# Shaping a minibinder interface with ribosomal protein uL22

The target was uL22, a protein of the large ribosomal subunit. Its binding site comprised a β-strand, the loop that follows it and the face of a neighbouring helix. All structures and effects on binding described here were computed, and none was measured.

Target sequence: MEARAIARHIRMSPRKVRLVVDQIRGRSVNEAISVLTFSKKAAAVPVSKTLLSAIANAQDLADRDGDSVDVDELVVSRAFVDEGPTLKRWRARAMGRASPRRRRTSHITVEVTAKEN

Starting minibinder, 68 residues: EIIEKVSDDITATARIGKDEDGNLILTISFKDKDGDILFEIEQTIPEDFDEEHFEDRVKHKIEIFKEQ

This is the structural model for those sequences.
Amino acid sequence: MEARAIARHIRMSPRKVRLVVDQIRGRSVNEAISVLTFSKKAAAVPVSKTLLSAIANAQDLADRDGDSVDVDELVVSRAFVDEGPTLKRWRARAMGRASPRRRRTSHITVEVTAKEN
Amino acid sequence: EIIEKVSDDITATARIGKDEDGNLILTISFKDKDGDILFEIEQTIPEDFDEEHFEDRVKHKIEIFKEQ
């Protein structure tokens, strides 16, 4: 069984998000949650939400099949960040001196799978 | 298309579409009160998924992103 969640248009640079994603790739879901929960990185928030969504997707899939999935048996099988579109946002800093600012966005993909039986 | 108000400041819009391969895709967009997309969640769903659980899945995902 495998389940995936994608969070798109996260307003953080892909490099910063990848630092957090790298910390959870290949770990059990429980370890990944602990890493993200105690992380002080801002990127841990969207990454953790994406992970929780993938877990919920795995539970929904198993429930549809009349089965259940043990969260303790899930591992983060894939986790990666794609560069999303660059947003062109104007933000007020000072009147008459505003400059265009490119806001990089990220797409976070987290995939979980059950350990081999 | 399903639209749910998450809070006074955030609205979640859920829709189902298909990709070029015909797979069903659930997209949930979270927008602020200005209409700017804060982020989107995208998930491929099986074509034979139970429609009875669709709204619960959407609500659960909204709750996950609300709790932060």
């Amino acid at each position: 069984m495998e389940a995936r969640a994608i969070a798109r248009h996260i307003r953080m640079s892909p490099r910063k998000v990848r630092l957090v994603v790298d910390q959870i790739r290949g770990r059990s879901v429980n370890e990944a949650i602990s890493v993200l929960t105690f992380s002080k990185k801002a990127a841990a928030v969207p990454v953790s939400k994406t992970l929780l969504s993938a877990i919920a997707n795995a539970q929904d899939l198993a429930d549809r099949d009349g089965d259940s999935v043990d969260v303790d048996e899930l591992v983060v099988s894939r986790a990666f960040v794609d560069e999303g579109p660059t947003l062109k946002r104007w933000r007020a800093r000072a009147m008459g001196r505003a400059s265009p600012r490119r806001r990089r966005t990220s797409h976070i993909t987290v995939e979980v799978t059950a350990k081999e039986n | 298309e399903i639209i749910e108000k998450v809070s006074d400041d955030i609205t979640a819009t859920a829709r189902i579409g298909k990709d070029e391969d015909g797979n069903l895709i659930l997209t949930i967009s979270f927008k602020d009160k200005d209409g700017d997309i804060l982020f989107e969640i995208e998930q491929t769903i099986p074509e034979d998924f139970d429609e009875e659980h669709f709204e619960d899945r959407v609500k659960h995902k909204i709750e996950i992103f609300k709790e932060q």

In the starting model, the binder's fourth strand paired with the target strand through backbone hydrogen bonds, from binder Glu40 to target Arg8 and from binder Glu42 to target Ile6. The binder's helix lay against the target helix between Lys49 and Asp60, and a binder loop reached target Arg64. Each mutant was built on the best design so far, termed the current lead, and compared with it.

## The margins of the interface

The mutant combining T44P and H53E scored level with the starting design and was not kept. Binder Glu53 gained a salt bridge to target Arg64, while proline gave up the threonine's hydrogen bond to target Arg4. The gain and loss may have cancelled.

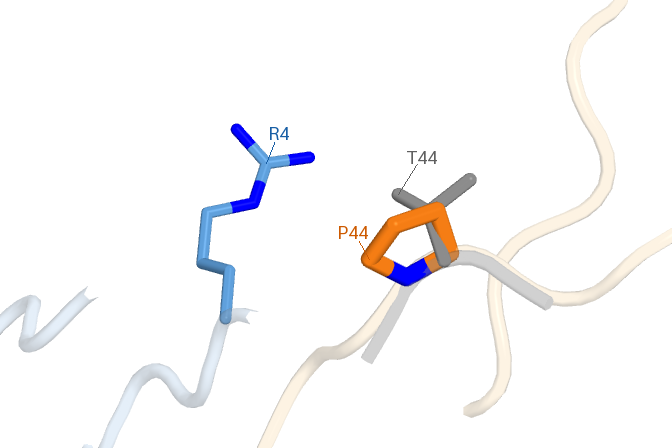
T44P beside target Arg4, with the old side chain in gray, the new one in orange and the target in blue. In every panel, a dashed line is a polar contact in that particular model; the discussion ignores those that don't recur across predictions.

Together, I37D, P46D and D48Q were predicted to weaken binding and were discarded. Binder Pro46 had rested against target Arg64, and binder Asp48 had paired with its charge. Disturbing that arrangement was a plausible cause, but the mutant could not be placed reliably on the target.

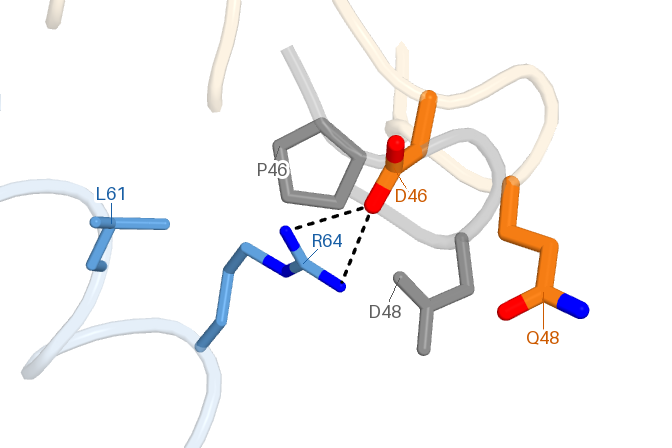
P46D and D48Q with target Leu61 and Arg64.

E67S scored about the same as the current lead and was not adopted. The glutamate had made no lasting contact with the target, and the mutant's binding geometry was too uncertain to interpret.

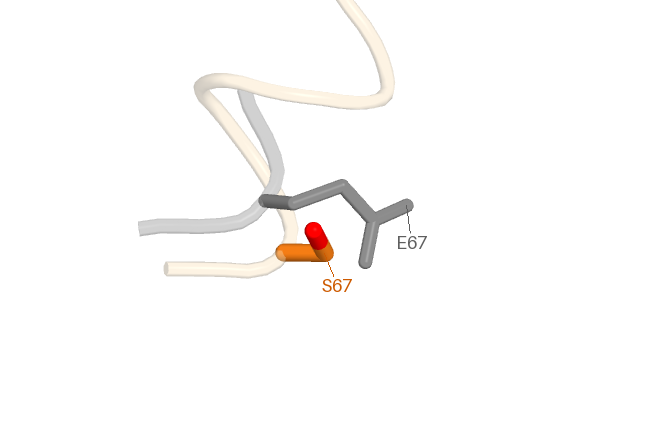
E67S, with no target residue near enough to be drawn.

D36E was predicted to be harmless but no improvement, so the starting design remained the current lead. The aspartate had only grazed target Arg11, whereas the longer glutamate formed a salt bridge with target Arg89. Neither this nor a new backbone hydrogen bond between binder Asp48 and target Arg64 yielded an advantage.

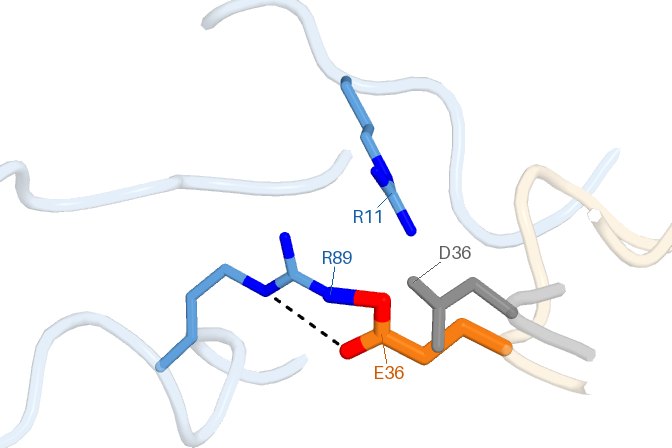
D36E with target Arg11 and Arg89.

## The pairing strand and the helix beside it

The mutant carrying I37V, F39M and I41L was expected to be a stronger binder and became the current lead. Binder Phe39 had packed against target Ile10, while methionine also reached target Ala7, Pro46 and Lys49. Binder Val37 settled on target His9 and binder Leu41 on target Ala7, where both isoleucines had made only glancing contacts. The new nonpolar set probably fitted better between the target's strand and helix, although no mutation was tested alone.

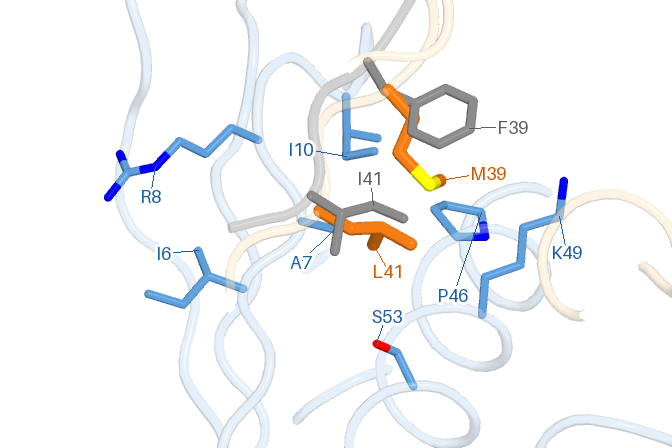
F39M and I41L among target Ala7, Ile10, Pro46, Lys49 and their neighbours.

Combining S7N, I45V, H60T and Q68N left predicted binding essentially unchanged, and the mutant was set aside. Binder positions 7 and 45 had no consistent target partner before or after. Binder Thr60 only brushed target Ala56, much as histidine had, and the shorter Asn68 drew back from target Lys49.

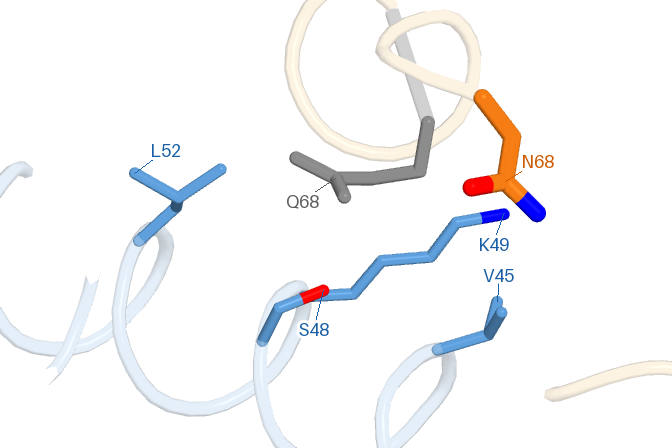
Q68N with target Val45, Ser48, Lys49 and Leu52.

E1P scored above the current lead and was carried forward. Neither residue at the binder's amino terminus engaged the target steadily, so the contacts did not explain the gain.

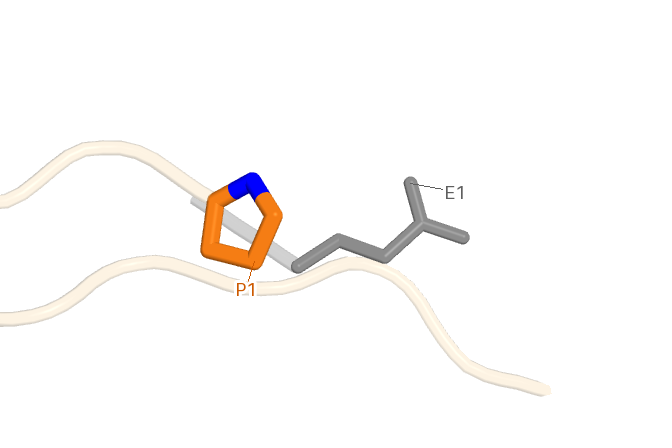
E1P, with no target residue within drawing distance.

H53E and R57Q, both in the binder's helix, were predicted to strengthen binding and were retained. Glu53 formed a salt bridge to target Arg64, which histidine had not engaged, while Gln57 replaced the arginine's salt bridge to target Asp60 with a hydrogen bond. H53E had brought no net gain alongside T44P, so the benefit may have depended on Gln57 or on the other differences between the designs.

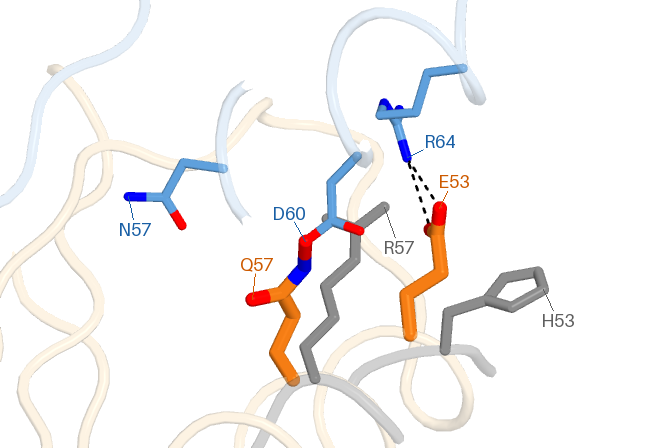
R57Q and H53E with target Asn57, Asp60 and Arg64.

The mutant with L41I, Q57N, H60T and Q68N scored on a par with the current lead and was not kept. Binder Ile41 still touched target Ala7, and the shorter amide at binder position 57 still hydrogen-bonded to target Asp60. Preserving these roles may explain why the set was tolerated despite shifting contacts elsewhere.

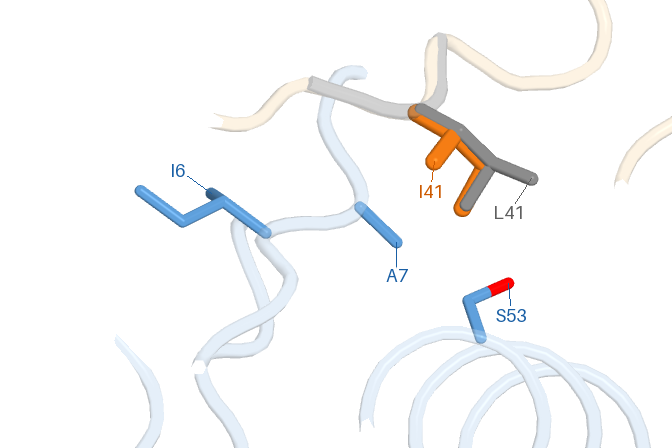
L41I with target Ile6, Ala7 and Ser53.

E40P was predicted to be severely harmful and was rejected. Binder Glu40 had paired its backbone with target Arg8 and lain against target His9, but the mutant had no dependable placement. Proline lacks an amide hydrogen and restricts the backbone, so it probably disrupted the strand pairing.

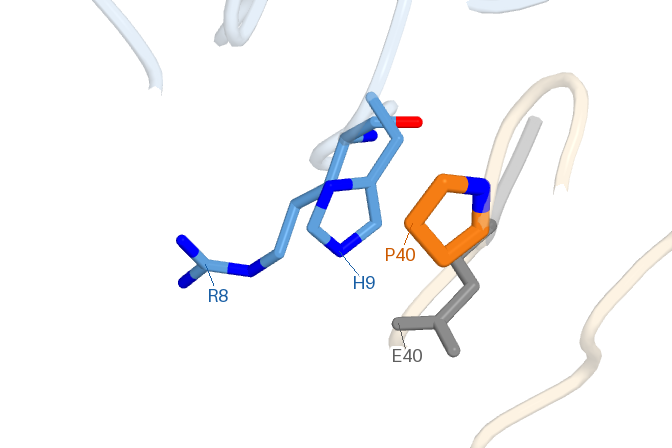
E40P laid onto the earlier design's pose, with target Arg8 and His9.

With M39E, L41Y and E42M, the design scored far below the current lead and was dropped. Its bound arrangement was uncertain, but the earlier contacts suggested possible causes. M39E put a charge among target Ala7, Ile10 and Pro46, L41Y brought a bulky ring against target Ala7, and E42M removed the acid that had paired with target Arg8.

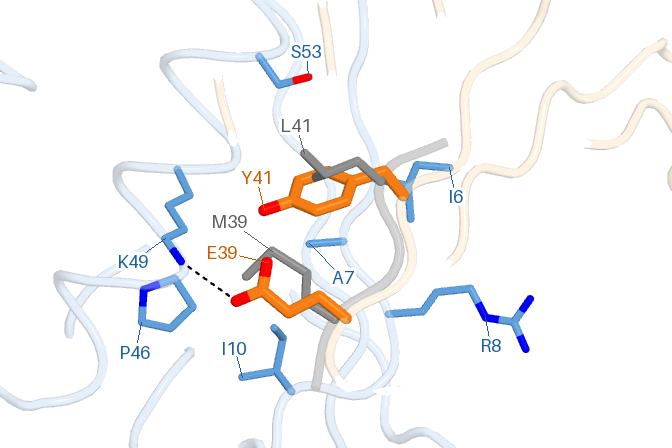
M39E and L41Y with target residues including Ala7, Arg8, Ile10 and Pro46.

## The flanking loops and their neighbours

T27A, D36E and F65Y were jointly predicted to be helpful and entered the current lead. Binder Glu36 formed salt bridges to target Arg11 and Arg89, where aspartate had by now bridged Arg89 alone. Binder Tyr65 kept the backbone hydrogen bond to target Lys49, and position 27 stayed out of contact. The added bridge may have contributed, although D36E by itself had earlier been neutral.

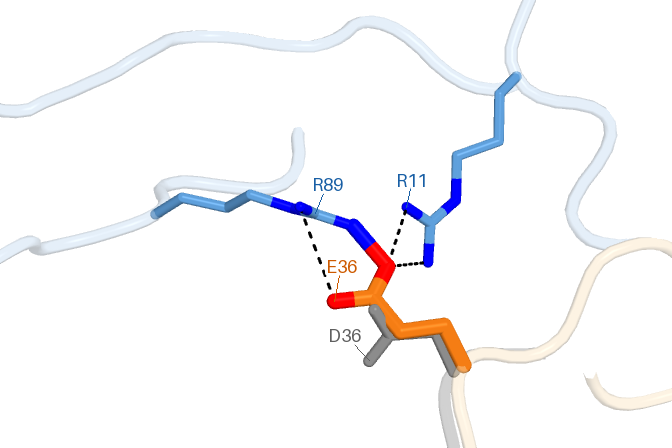
D36E shown with target Arg11 and Arg89.

The mutant bearing F49Y, D50T, D56R and E67S was expected to be a stronger binder, and all four mutations were kept. Binder Phe49 had scarcely reached target Arg64, whereas tyrosine packed against it and target Asp60, hydrogen-bonding to the latter. Binder Arg56 added a salt bridge to the same aspartate, while binder Gln57 moved its hydrogen bond to target Asn57. Binder positions 50 and 67 made little or no contact, so a better match to target Asp60 was the likeliest explanation.

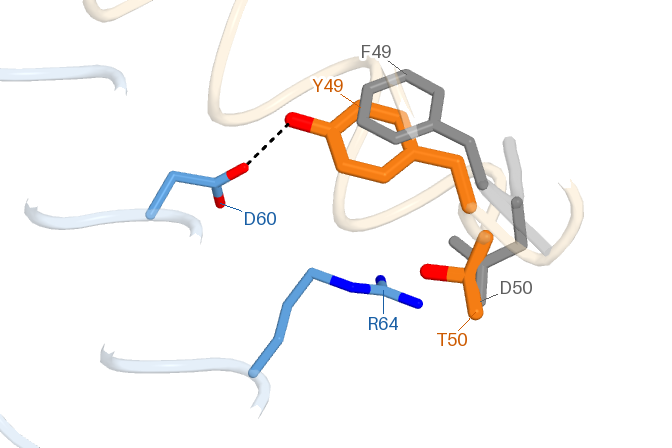
F49Y and D50T with target Asp60 and Arg64.

Introducing L24Q, T44P, F54A and H60V was predicted to strengthen binding, and this mutant became the current lead. Binder Pro44 rested on target Arg4, which threonine had ceased to contact, and binder Leu41, Glu42 and Pro46 gained packing against target Ser53, Ile6 and Leu61, respectively. Other contacts loosened, including that of binder position 60 with target Ala56, while binder positions 24 and 54 had no steady partner. The interface may have resettled as a whole, and no single mutation could be credited.

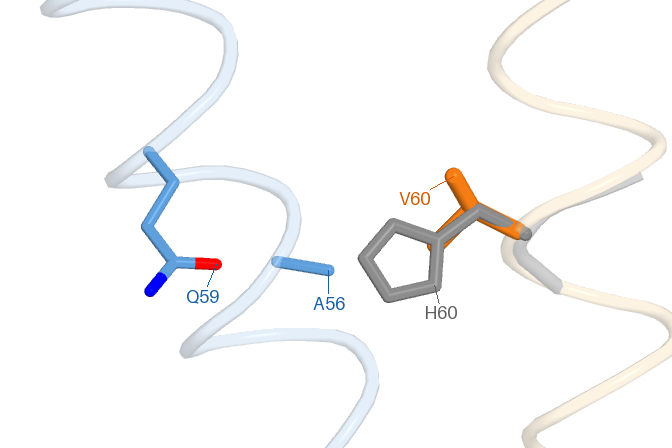
H60V with target Ala56 and Gln59.

## Side chains facing the target's arginines

The combination of E36Y, E42A and I64M scored below the current lead and was discarded. Binder Tyr36 hydrogen-bonded to target Arg11 in place of a salt bridge, and binder Ala42 kept the strand pairing but lost the bridge to target Arg8. Methionine shifted binder position 64 from target Lys49 toward Ser53. The lost charge pairs may have outweighed a new one between binder Glu40 and target Arg8.

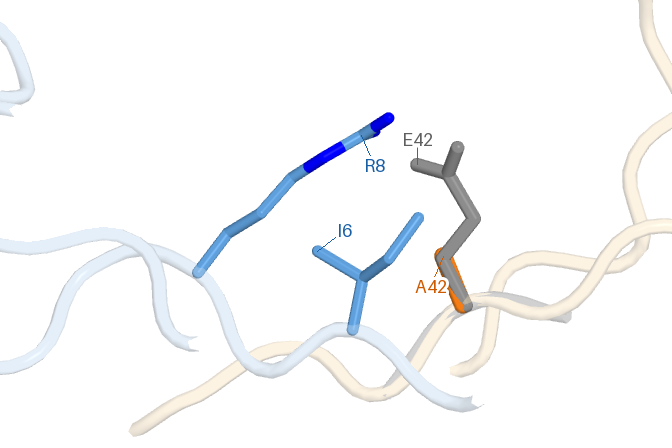
E42A with target Ile6 and Arg8.

The E36W and L41V mutant was expected to be a weaker binder and was not pursued. Tryptophan still lay against target Arg11 but could not form a salt bridge, and the smaller valine hardly reached target Ala7 and Ser53, where leucine had packed. Either loss could have been responsible.

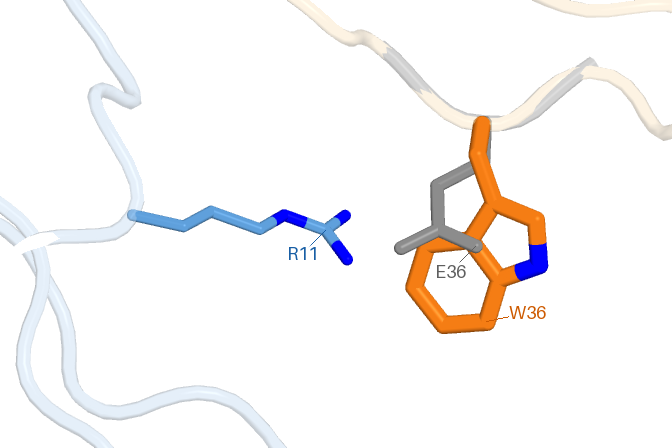
E36W with target Arg11.

Q43E, D48I and Y49E were predicted to weaken binding greatly and were rejected. Binder Glu43 hydrogen-bonded to target Ser53 and Asn57, but binder positions 48 and 49 lost their hold on the target's Arg64 and Asp60 patch. That loss probably mattered, and Glu49 may also have been repelled by the target aspartate.

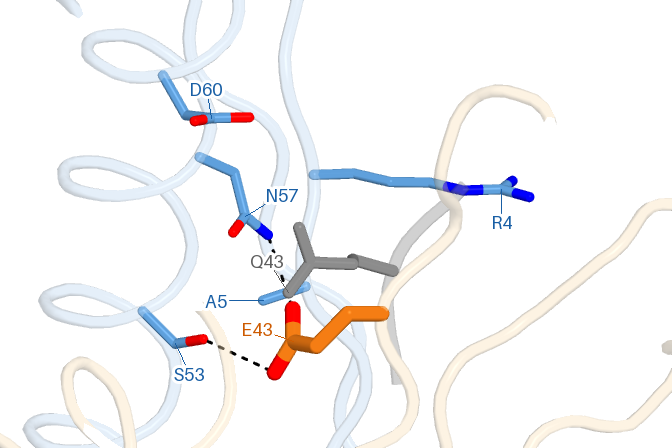
Q43E with target Arg4, Ala5, Ser53, Asn57 and Asp60.

The mutant containing E42K, D48Y, I64D and Q68E scored far below the current lead and was abandoned. No trustworthy model of its complex emerged. Plausible causes were a positive charge facing target Arg8, removal of an acidic partner for target Arg64, and an acid where isoleucine had covered target Lys49 and Leu52.

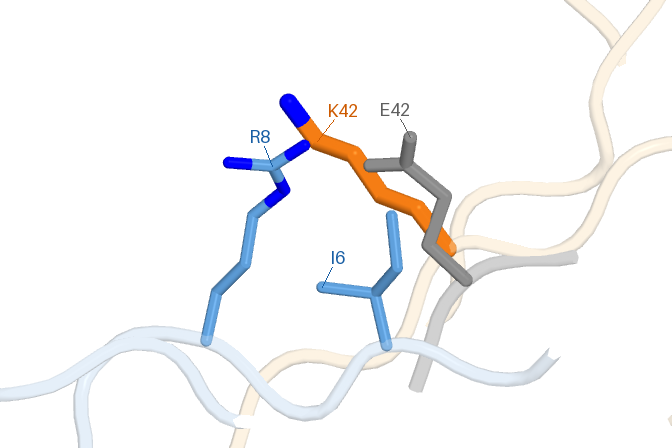
E42K laid onto the earlier design's pose, with target Ile6 and Arg8.

## The assembled interface

The best design was the lead established by L24Q, T44P, F54A and H60V. It scored far above the starting design, and its interface was predicted with confidence.

Final sequence: PIIEKVSDDITATARIGKDEDGNQILAISFKDKDGEVLMELEQPIPEDYTEEEAERQVKVKIEIYKSQ

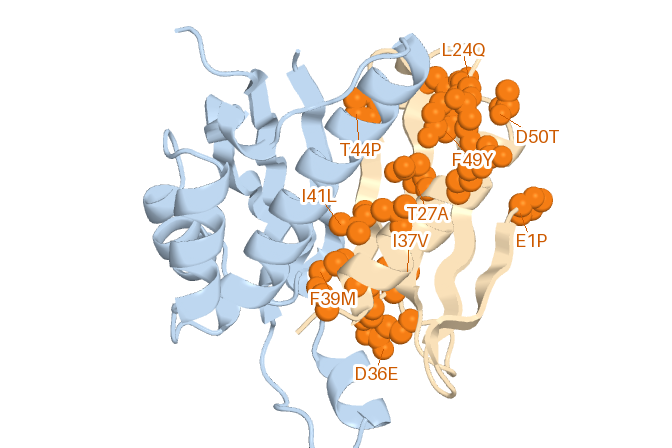
The whole final complex, with the target in pale blue, the binder in pale orange and side chains that differ from the start as orange spheres.

The predictions favored a binder strand whose backbone at positions 40 and 42 paired with target Arg8 and Ile6. Nonpolar Val37, Met39 and Leu41 lined this stretch of the binder, with isoleucine also tolerated at 41. Acidic binder residues met the target's arginines: Glu36 at Arg11, Glu42 at Arg8, and Asp48 and Glu53 at Arg64. Along the target helix, the favored design offered hydrogen-bond donors, with binder Tyr49 at target Asp60, binder Gln43 at target Asn57, and binder Lys61 at target Ser53 and Asn57. Binder Ile64 supplied nonpolar cover for target Lys49 and Leu52.

The predictions disfavored proline at binder position 40, although it was accommodated at 44. They also argued against a charge at 39 or 64, a much larger or smaller side chain at 41, an acid at 49, and loss of the acids at 36, 42 and 48. These latter cautions came from combined mutations and were less certain for any one position.